# Substitutions in a nanobody against a LytTR family regulator

The target was a LytTR family transcriptional regulator from Bacteroidota, possibly a single domain of it.

Target sequence: MIHISRSLPLPRPELVIRLESDASYTNIYYKNQPRPVLMSRTLLHFQRGLPSFWRVSKSALVNPAYVVGIVREDKKYYVRMTDDTLVLIARRRQEETLAALKAISQSD

Starting nanobody: QVQLVESGGGLVQPGRSLRLSCAASGYDGIFFLMAWYRQAPGKQRELVASITKLGVTDYADSVKGRFTISRDNGKNTVYLQMNSLKPEDTAVYYCNVGRGEYWGQGTQVTVSS

A model of the two together, with the target as the first chain:
């Protein structure tokens, strides 16, 4: 029997703004913390435990609760986070990410 | 055209409360970020509180525990409940939506005996 363990969620996921891959590690950016927490797990590992977060690129997972807008510059789209970080939306993920953002901005 | 209608400012004694409201109209959608700023004479405009569409709040240290920001997405309205008011809270309070794109005209809050 093959047992596949579910990944444990991050400590205090409600305070996580975004996650960014760094080779085989992941940088986790928390609200009101200037330096990220580095963890020896892949971004995919965390994505499996954070179903409400959006995978906007190969290297980035964002918490939609911390989104403050969208920025278009040149032909690229970015999600602006509460800490003023611009997170690039990969071209292959633009349509779905923009649709999800539009749904949030228009829902009651 | 987006219009912001502010209300709730006034003159109050220290220790009292005020509730500010700002309703946005003329926008097709719900703003990602709504905020209150304030500016006292001779000072720079400073963020007082902000709230994202999904309810993440942030507060200036000087108002934490006394002020509460909230929003009603159905009315595109943001509120600021200001408790335990102090003379140093005296300022013009500005509603801001669209992350600086739209500003209200400001409402005066004066805390004085």
């Amino acid at each position: 029997m093959i047992h596949i363990s579910r990944s444990l969620p991050l400590p205090r996921p409600e305070l996580v703004i975004r996650l960014e891959s760094d080779a085989s590690y992941t940088n986790i950016y928390y609200k009101n913390q200037p330096r990220p927490v580095l963890m020896s797990r892949t971004l995919l590992h965390f994505q499996r435990g954070l179903p409400s977060f959006w995978r906007v690129s190969k290297s980035a997972l964002v918490n939609p609760a911390y989104v403050v807008g969208i920025v278009r510059e040149d032909k690229k789209y970015y999600v602006r986070m509460t800490d003023d970080t611009l997170v690039l939306i990969a071209r292959r993920r633009q349509e779905e990410t923009l649709a999800a953002l539009k749904a949030i901005s228009q829902s009651d | 055209q987006v219009q912001l209608v502010e209300s709730g400012g006034g003159l109050v004694q220290p220790g009292r409360s005020l509730r500010l409201s700002c309703a946005a109209s003329g926008y097709d959608g719900i703003f990602f970020l709504m905020a209150w700023y304030r500016q006292a004479p001779g000072k720079q405009r400073e963020l007082v509180a902000s709230i994202t569409k999904l309810g993440v709040t942030d507060y200036a240290d000087s108002v934490k525990g006394r002020f509460t920001i909230s929003r009603d997405n159905g009315k595109n309205t943001v509120y600021l409940q200001m408790n335990s008011l102090k003379p140093e809270d005296t300022a013009v309070y500005y509603c801001n939506v669209g992350r600086g794109e739209y500003w209200g005209q400001g409402t005066q809050v004066t805390v004085s005996s």

All structures and outcomes here were computed rather than measured. Residues are numbered sequentially along each chain, without an antibody scheme.

The starting nanobody touched the target with all three binding loops. In CDR1, I30 made a backbone-to-backbone hydrogen bond with target S105, while F32 and L33 gathered around target V68. In CDR2, T52, K53 and T57 hydrogen-bonded to the target, and L54 and V56 covered target P64, A65 and Y66. From CDR3, R99 lay against target V68 and R80.

Each candidate was built on, and compared with, the best design so far, called the baseline.

## 1. F32W+L54K

F32W+L54K was predicted to leave the nanobody far less able to bind. F32 had rested against target V67, V68, G69, L101 and S105, and L54 against target P64 and A65. The candidate could not be placed reliably and was dropped. Either the bulkier ring or the charge on a nonpolar patch could have been responsible.

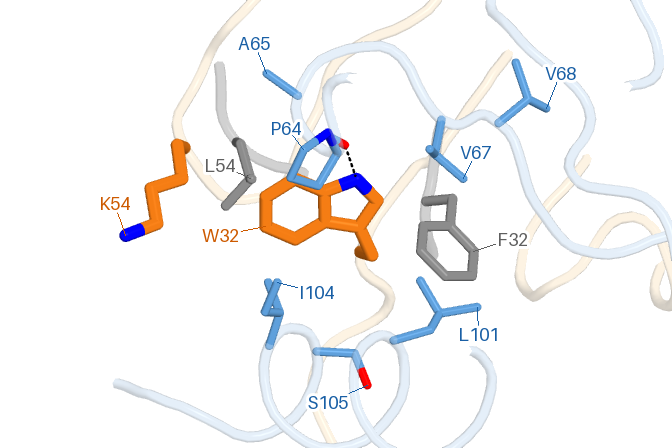
F32W+L54K near target P64, A65, V68 and L101, with old side chains gray, new ones orange and target residues blue. Throughout, dashed lines are the polar contacts of just the one model drawn; the text follows the consensus of the predictions, so the two can differ.

## 2. L33H

With L33H, predicted engagement was enhanced. Histidine touched target V68, as leucine had. Elsewhere, binder R99 gained a hydrogen bond to the backbone of target T82 and no longer sat near the like charge of target R80, so the benefit may have been indirect. L33H entered the baseline.

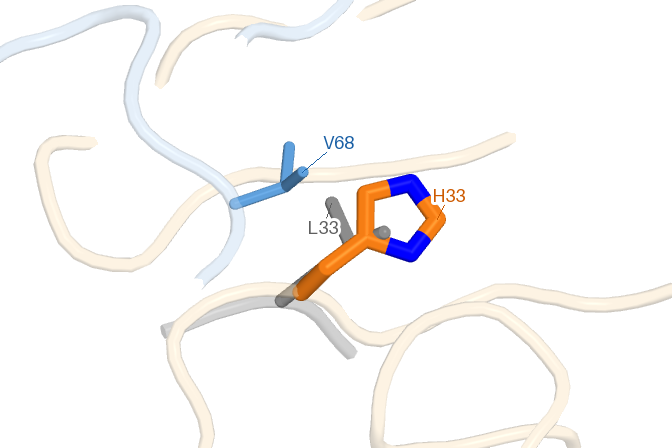
L33H beside target V68.

## 3. T52N

Following T52N, the nanobody was expected to bind far less tightly. T52 had hydrogen-bonded to the backbone of target A65, but the candidate had no dependable binding geometry. Asparagine also forms hydrogen bonds, yet its longer reach may have misplaced the polar group. Threonine stayed.

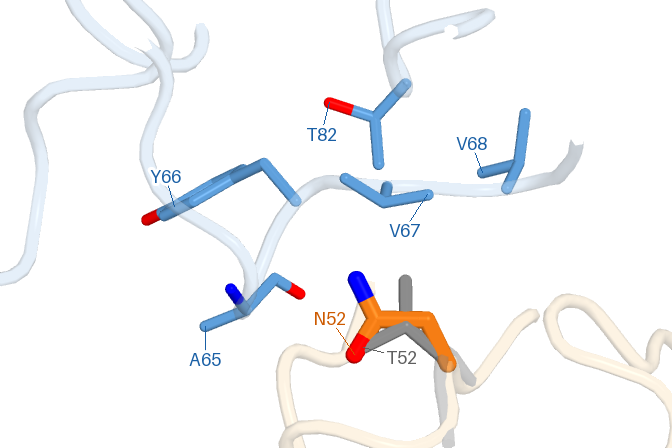
T52N laid onto the baseline pose, near target A65, Y66 and V67.

## 4. K53T

K53T left the nanobody less able to bind in the model. K53 had hydrogen-bonded to target S107 and the backbone of target I104, while lying along I104 and S105. Threonine only grazed target I104, probably being too short to reach those partners, and was not kept.

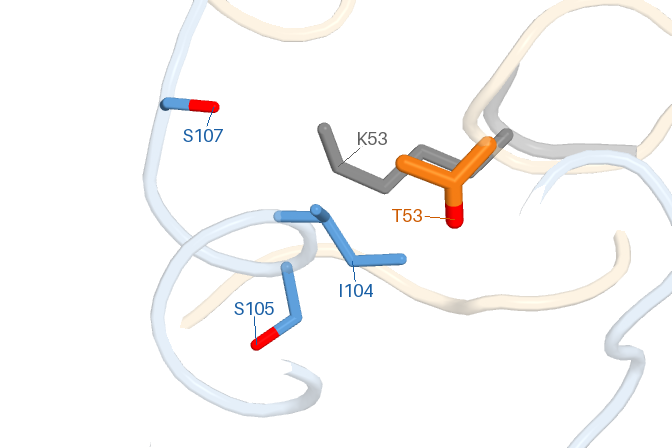
K53T with target I104, S105 and S107.

## 5. V56T

When the nanobody took on V56T, its computed engagement was severely impaired. V56 had covered target A65 and Y66, whereas the candidate found no convincing placement. Threonine nearly matches valine in shape, which suggests that trading a methyl for a hydroxyl was costly on this surface. Valine remained.

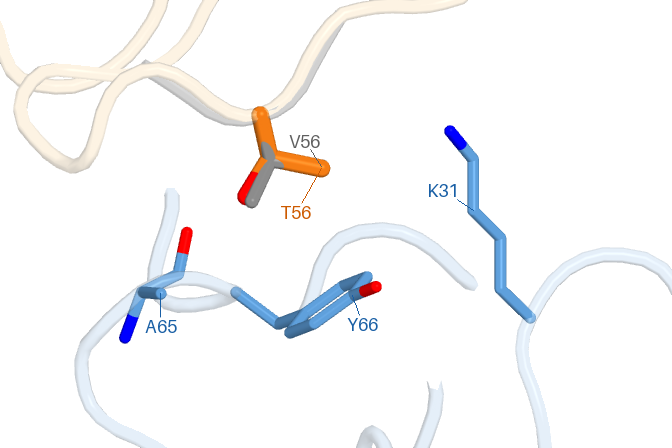
V56T superimposed on the baseline pose, beside target K31, A65 and Y66.

## 6. L54R

After L54R, predicted binding was much weaker. In the baseline, L54 touched target P64, A65 and I104, and with arginine the complex became uncertain. These nonpolar side chains presumably offered a charged group little in return for shedding water. The baseline stood.

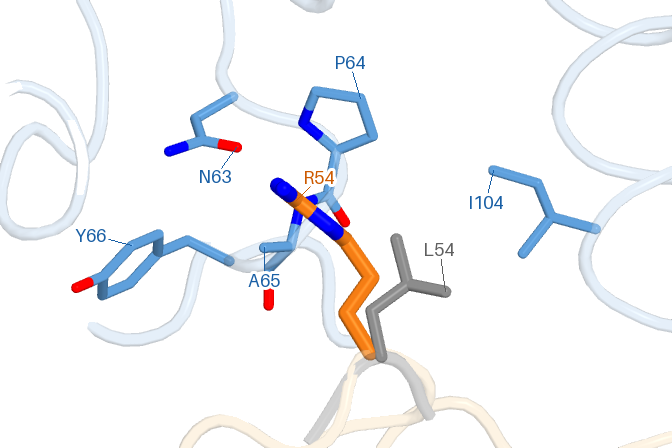
L54R laid onto the baseline pose, near target P64, A65 and I104.

## 7. K53H

The K53H candidate was predicted to be far less able to bind. No reliable arrangement replaced the one in which K53 bonded to target I104 and S107. Histidine is shorter, stiffer and mostly uncharged, and any of these differences may have mattered. Lysine was retained.

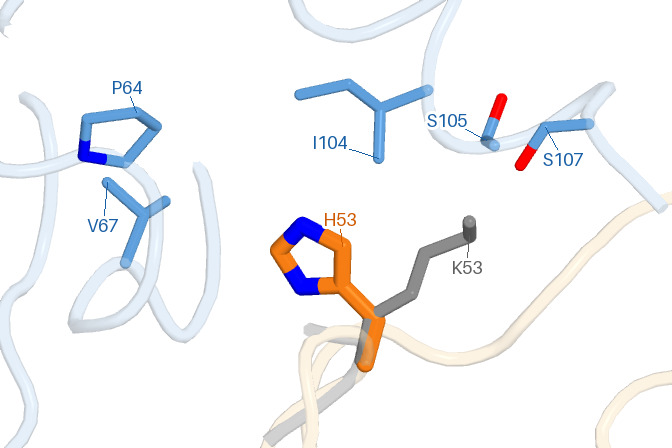
K53H among target I104, S105 and S107.

## 8. L54F

With L54F, modelled engagement was greatly impaired, and the candidate was discarded. Its position was too uncertain to show how the ring met target P64, A65 and I104, the partners of leucine. Hydrophobicity alone was apparently insufficient here, and size or shape probably counted too.

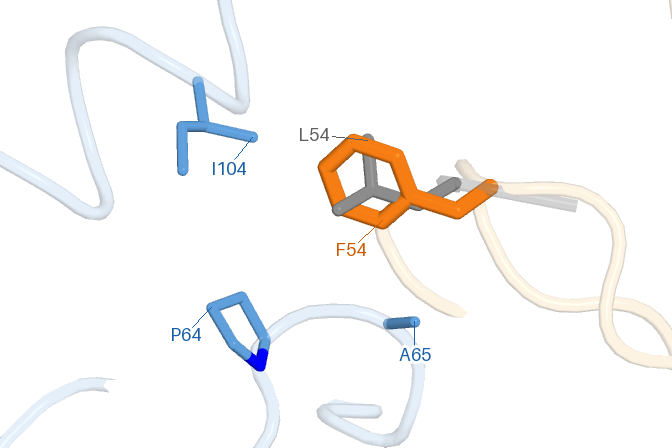
L54F beside target P64, A65 and I104.

## 9. K53S

Following K53S, much looser binding was expected. The candidate lacked a trustworthy pose and was set aside. Like threonine, serine was probably too short to replace the hydrogen bonds from lysine to target I104 and S107.

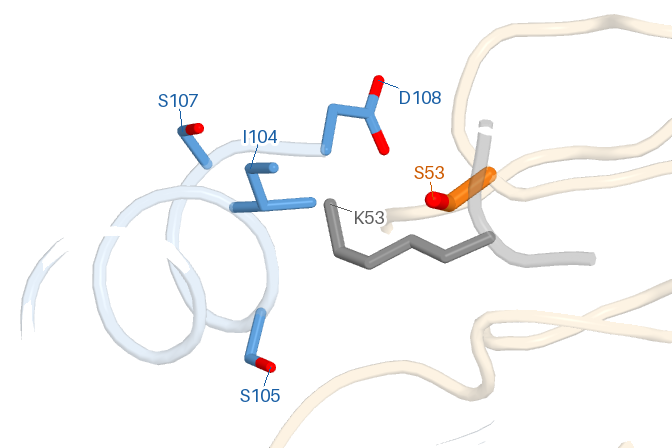
K53S with target I104, S105, S107 and D108.

## 10. F32V+L54S

F32V+L54S was computed to leave the nanobody far less able to bind. Both side chains shrank, plausibly removing nonpolar contact around target V68 and L101 and around target P64 and A65. No clear complex emerged, and the two effects could not be separated. Neither substitution was kept.

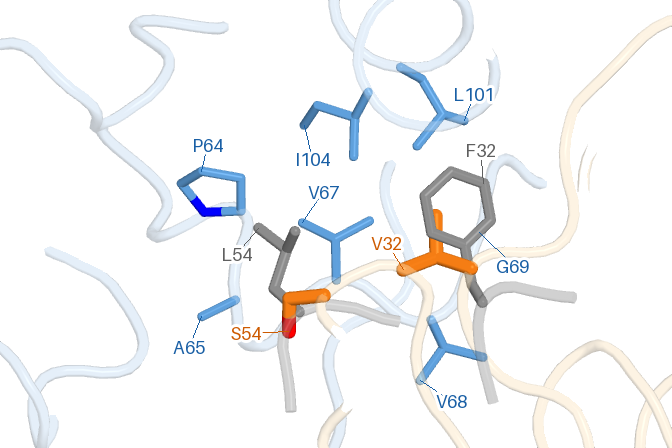
F32V+L54S near target P64, A65, V68 and L101.

## 11. L54Y+V56I

When the nanobody took on L54Y+V56I, predicted engagement fell sharply. L54 and V56 had together covered target P64, A65, Y66 and I104, but the candidate could not be positioned with confidence. Either larger side chain might have crowded this patch. The baseline was unchanged.

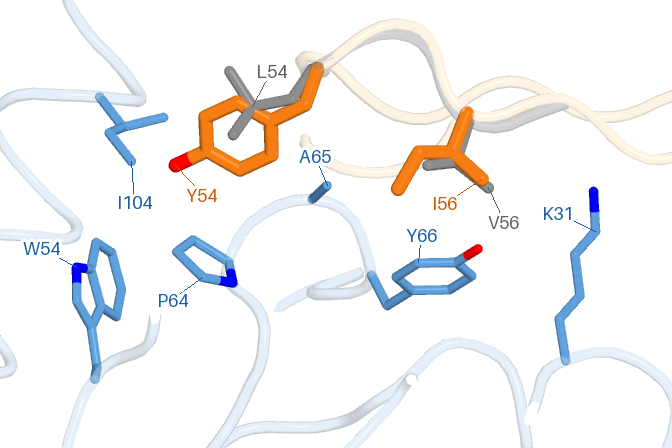
L54Y+V56I superimposed on the baseline pose, near target P64, A65, Y66 and I104.

## 12. D58N

After D58N, the nanobody was expected to bind about as tightly as the baseline. Both aspartate and asparagine at this CDR2 position merely brushed target N32, suggesting that the charge mattered little. Binder N73 gained contact with target D108 without evident benefit. D58N was not carried forward.

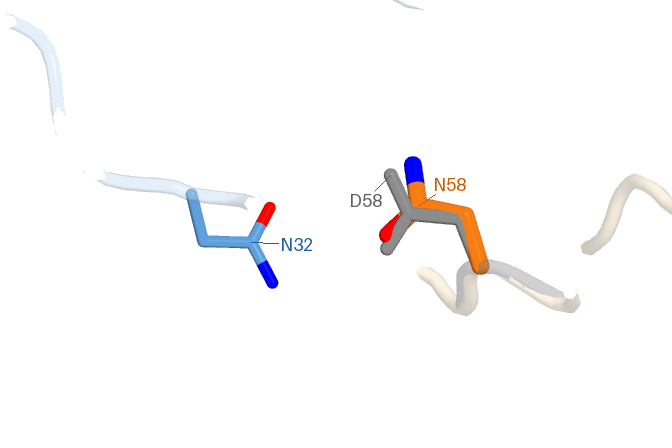
D58N beside target N32.

## 13. D28E+I30V

D28E+I30V was predicted to leave the nanobody better able to bind. CDR1 position 28 had no consistent target contact before or after. I30 had touched target S105 and Q106 and bonded to the S105 backbone, whereas V30 only skimmed S105. Binder F32 also lost contact with target S105, and binder K53 lost its bond to the backbone of target S107. These losses do not explain the gain, and neither substitution can be credited alone. Both joined the baseline.

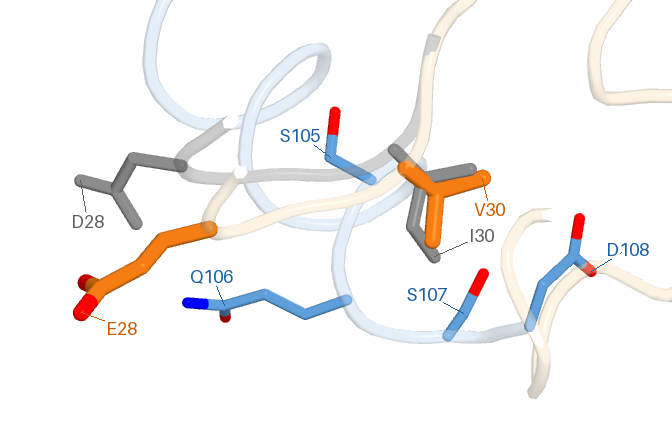
D28E+I30V with target S105, Q106, S107 and D108.

## 14. F32L

With F32L, computed engagement was enhanced. Leucine kept the contacts of phenylalanine with target V68 and L101 but exchanged target V67 and G69 for the helix residues I104 and S105. Meanwhile, binder K53 stopped packing against target I104. A branched, flexible side chain may have fitted between strand and helix better than a flat ring. F32L was carried forward.

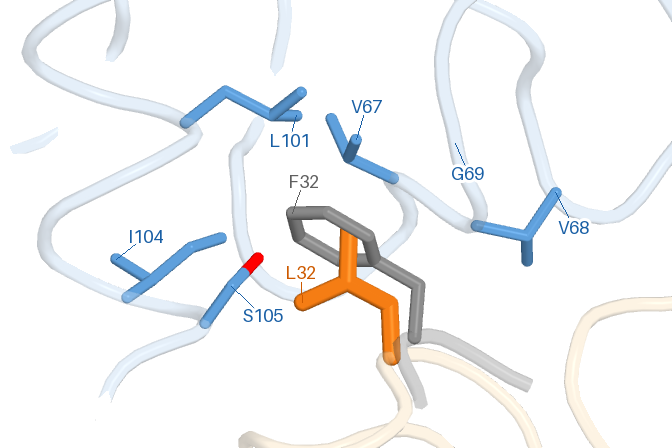
F32L among target V68, L101, I104 and S105.

## 15. R99H

Following R99H, predicted binding was about as tight as before. R99 had touched target V68, bonded to the backbone of target T82 and formed a salt bridge with target D84. Histidine simply rested against target V68 and R80. The polar bonds may have added little, or the new packing may have offset their loss. Arginine stayed.

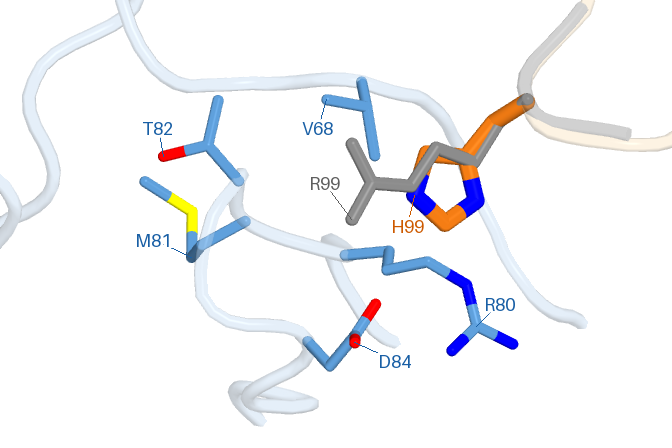
R99H near target V68, R80, T82 and D84.

## 16. K53E

K53E was expected to leave the nanobody far less able to bind. In this baseline, K53 bonded to the backbone of target I104 and formed a salt bridge with target D108. The candidate had no credible placement and was dropped. Glutamate cannot donate that hydrogen bond and would probably repel the aspartate.

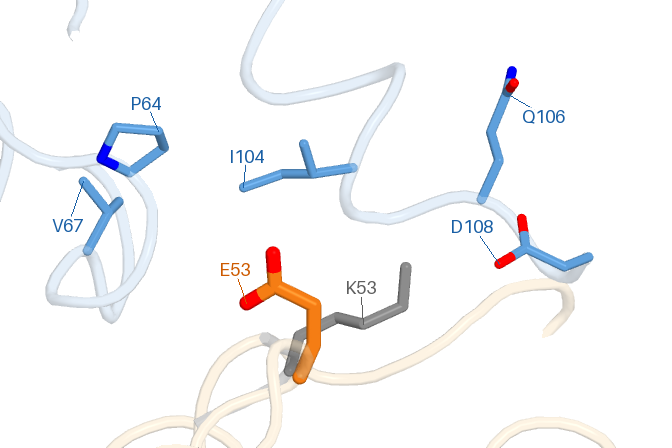
K53E laid onto the baseline pose, near target I104, Q106 and D108.

## The resulting design

The best design carried D28E+I30V+F32L+L33H. It was predicted to bind far better than the start, with a confidently modelled interface in which V30 made the backbone hydrogen bond to target S105.

Final sequence: QVQLVESGGGLVQPGRSLRLSCAASGYEGVFLHMAWYRQAPGKQRELVASITKLGVTDYADSVKGRFTISRDNGKNTVYLQMNSLKPEDTAVYYCNVGRGEYWGQGTQVTVSS

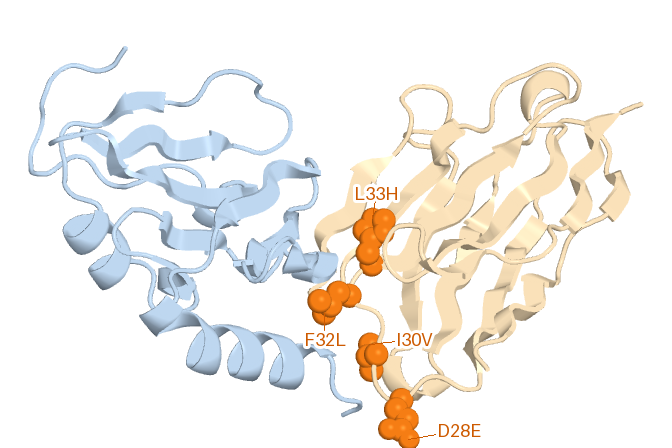
The final complex, with the target pale blue, the nanobody pale orange and the substituted side chains as orange spheres.

## What the predictions favor

The predictions favor preserving the core of CDR2. Binder position 52 suits threonine, bonded to the backbone of target A65. Position 53 suits a long, positive lysine that reaches the backbone of target I104 and the charge of target D108. Leucine at 54 and valine at 56 cover target P64 to Y66. Asparagine at 52, shorter or acidic residues at 53, arginine or phenylalanine at 54, and threonine at 56 are best avoided.

In CDR1, the predictions favor leucine over phenylalanine at 32, between target V68 and the helix, and histidine over leucine at 33, beside target V68. Binder E28 and V30 are supported only as a pair. Positions 58 and 99 appear more tolerant, although each was tested with just one alternative.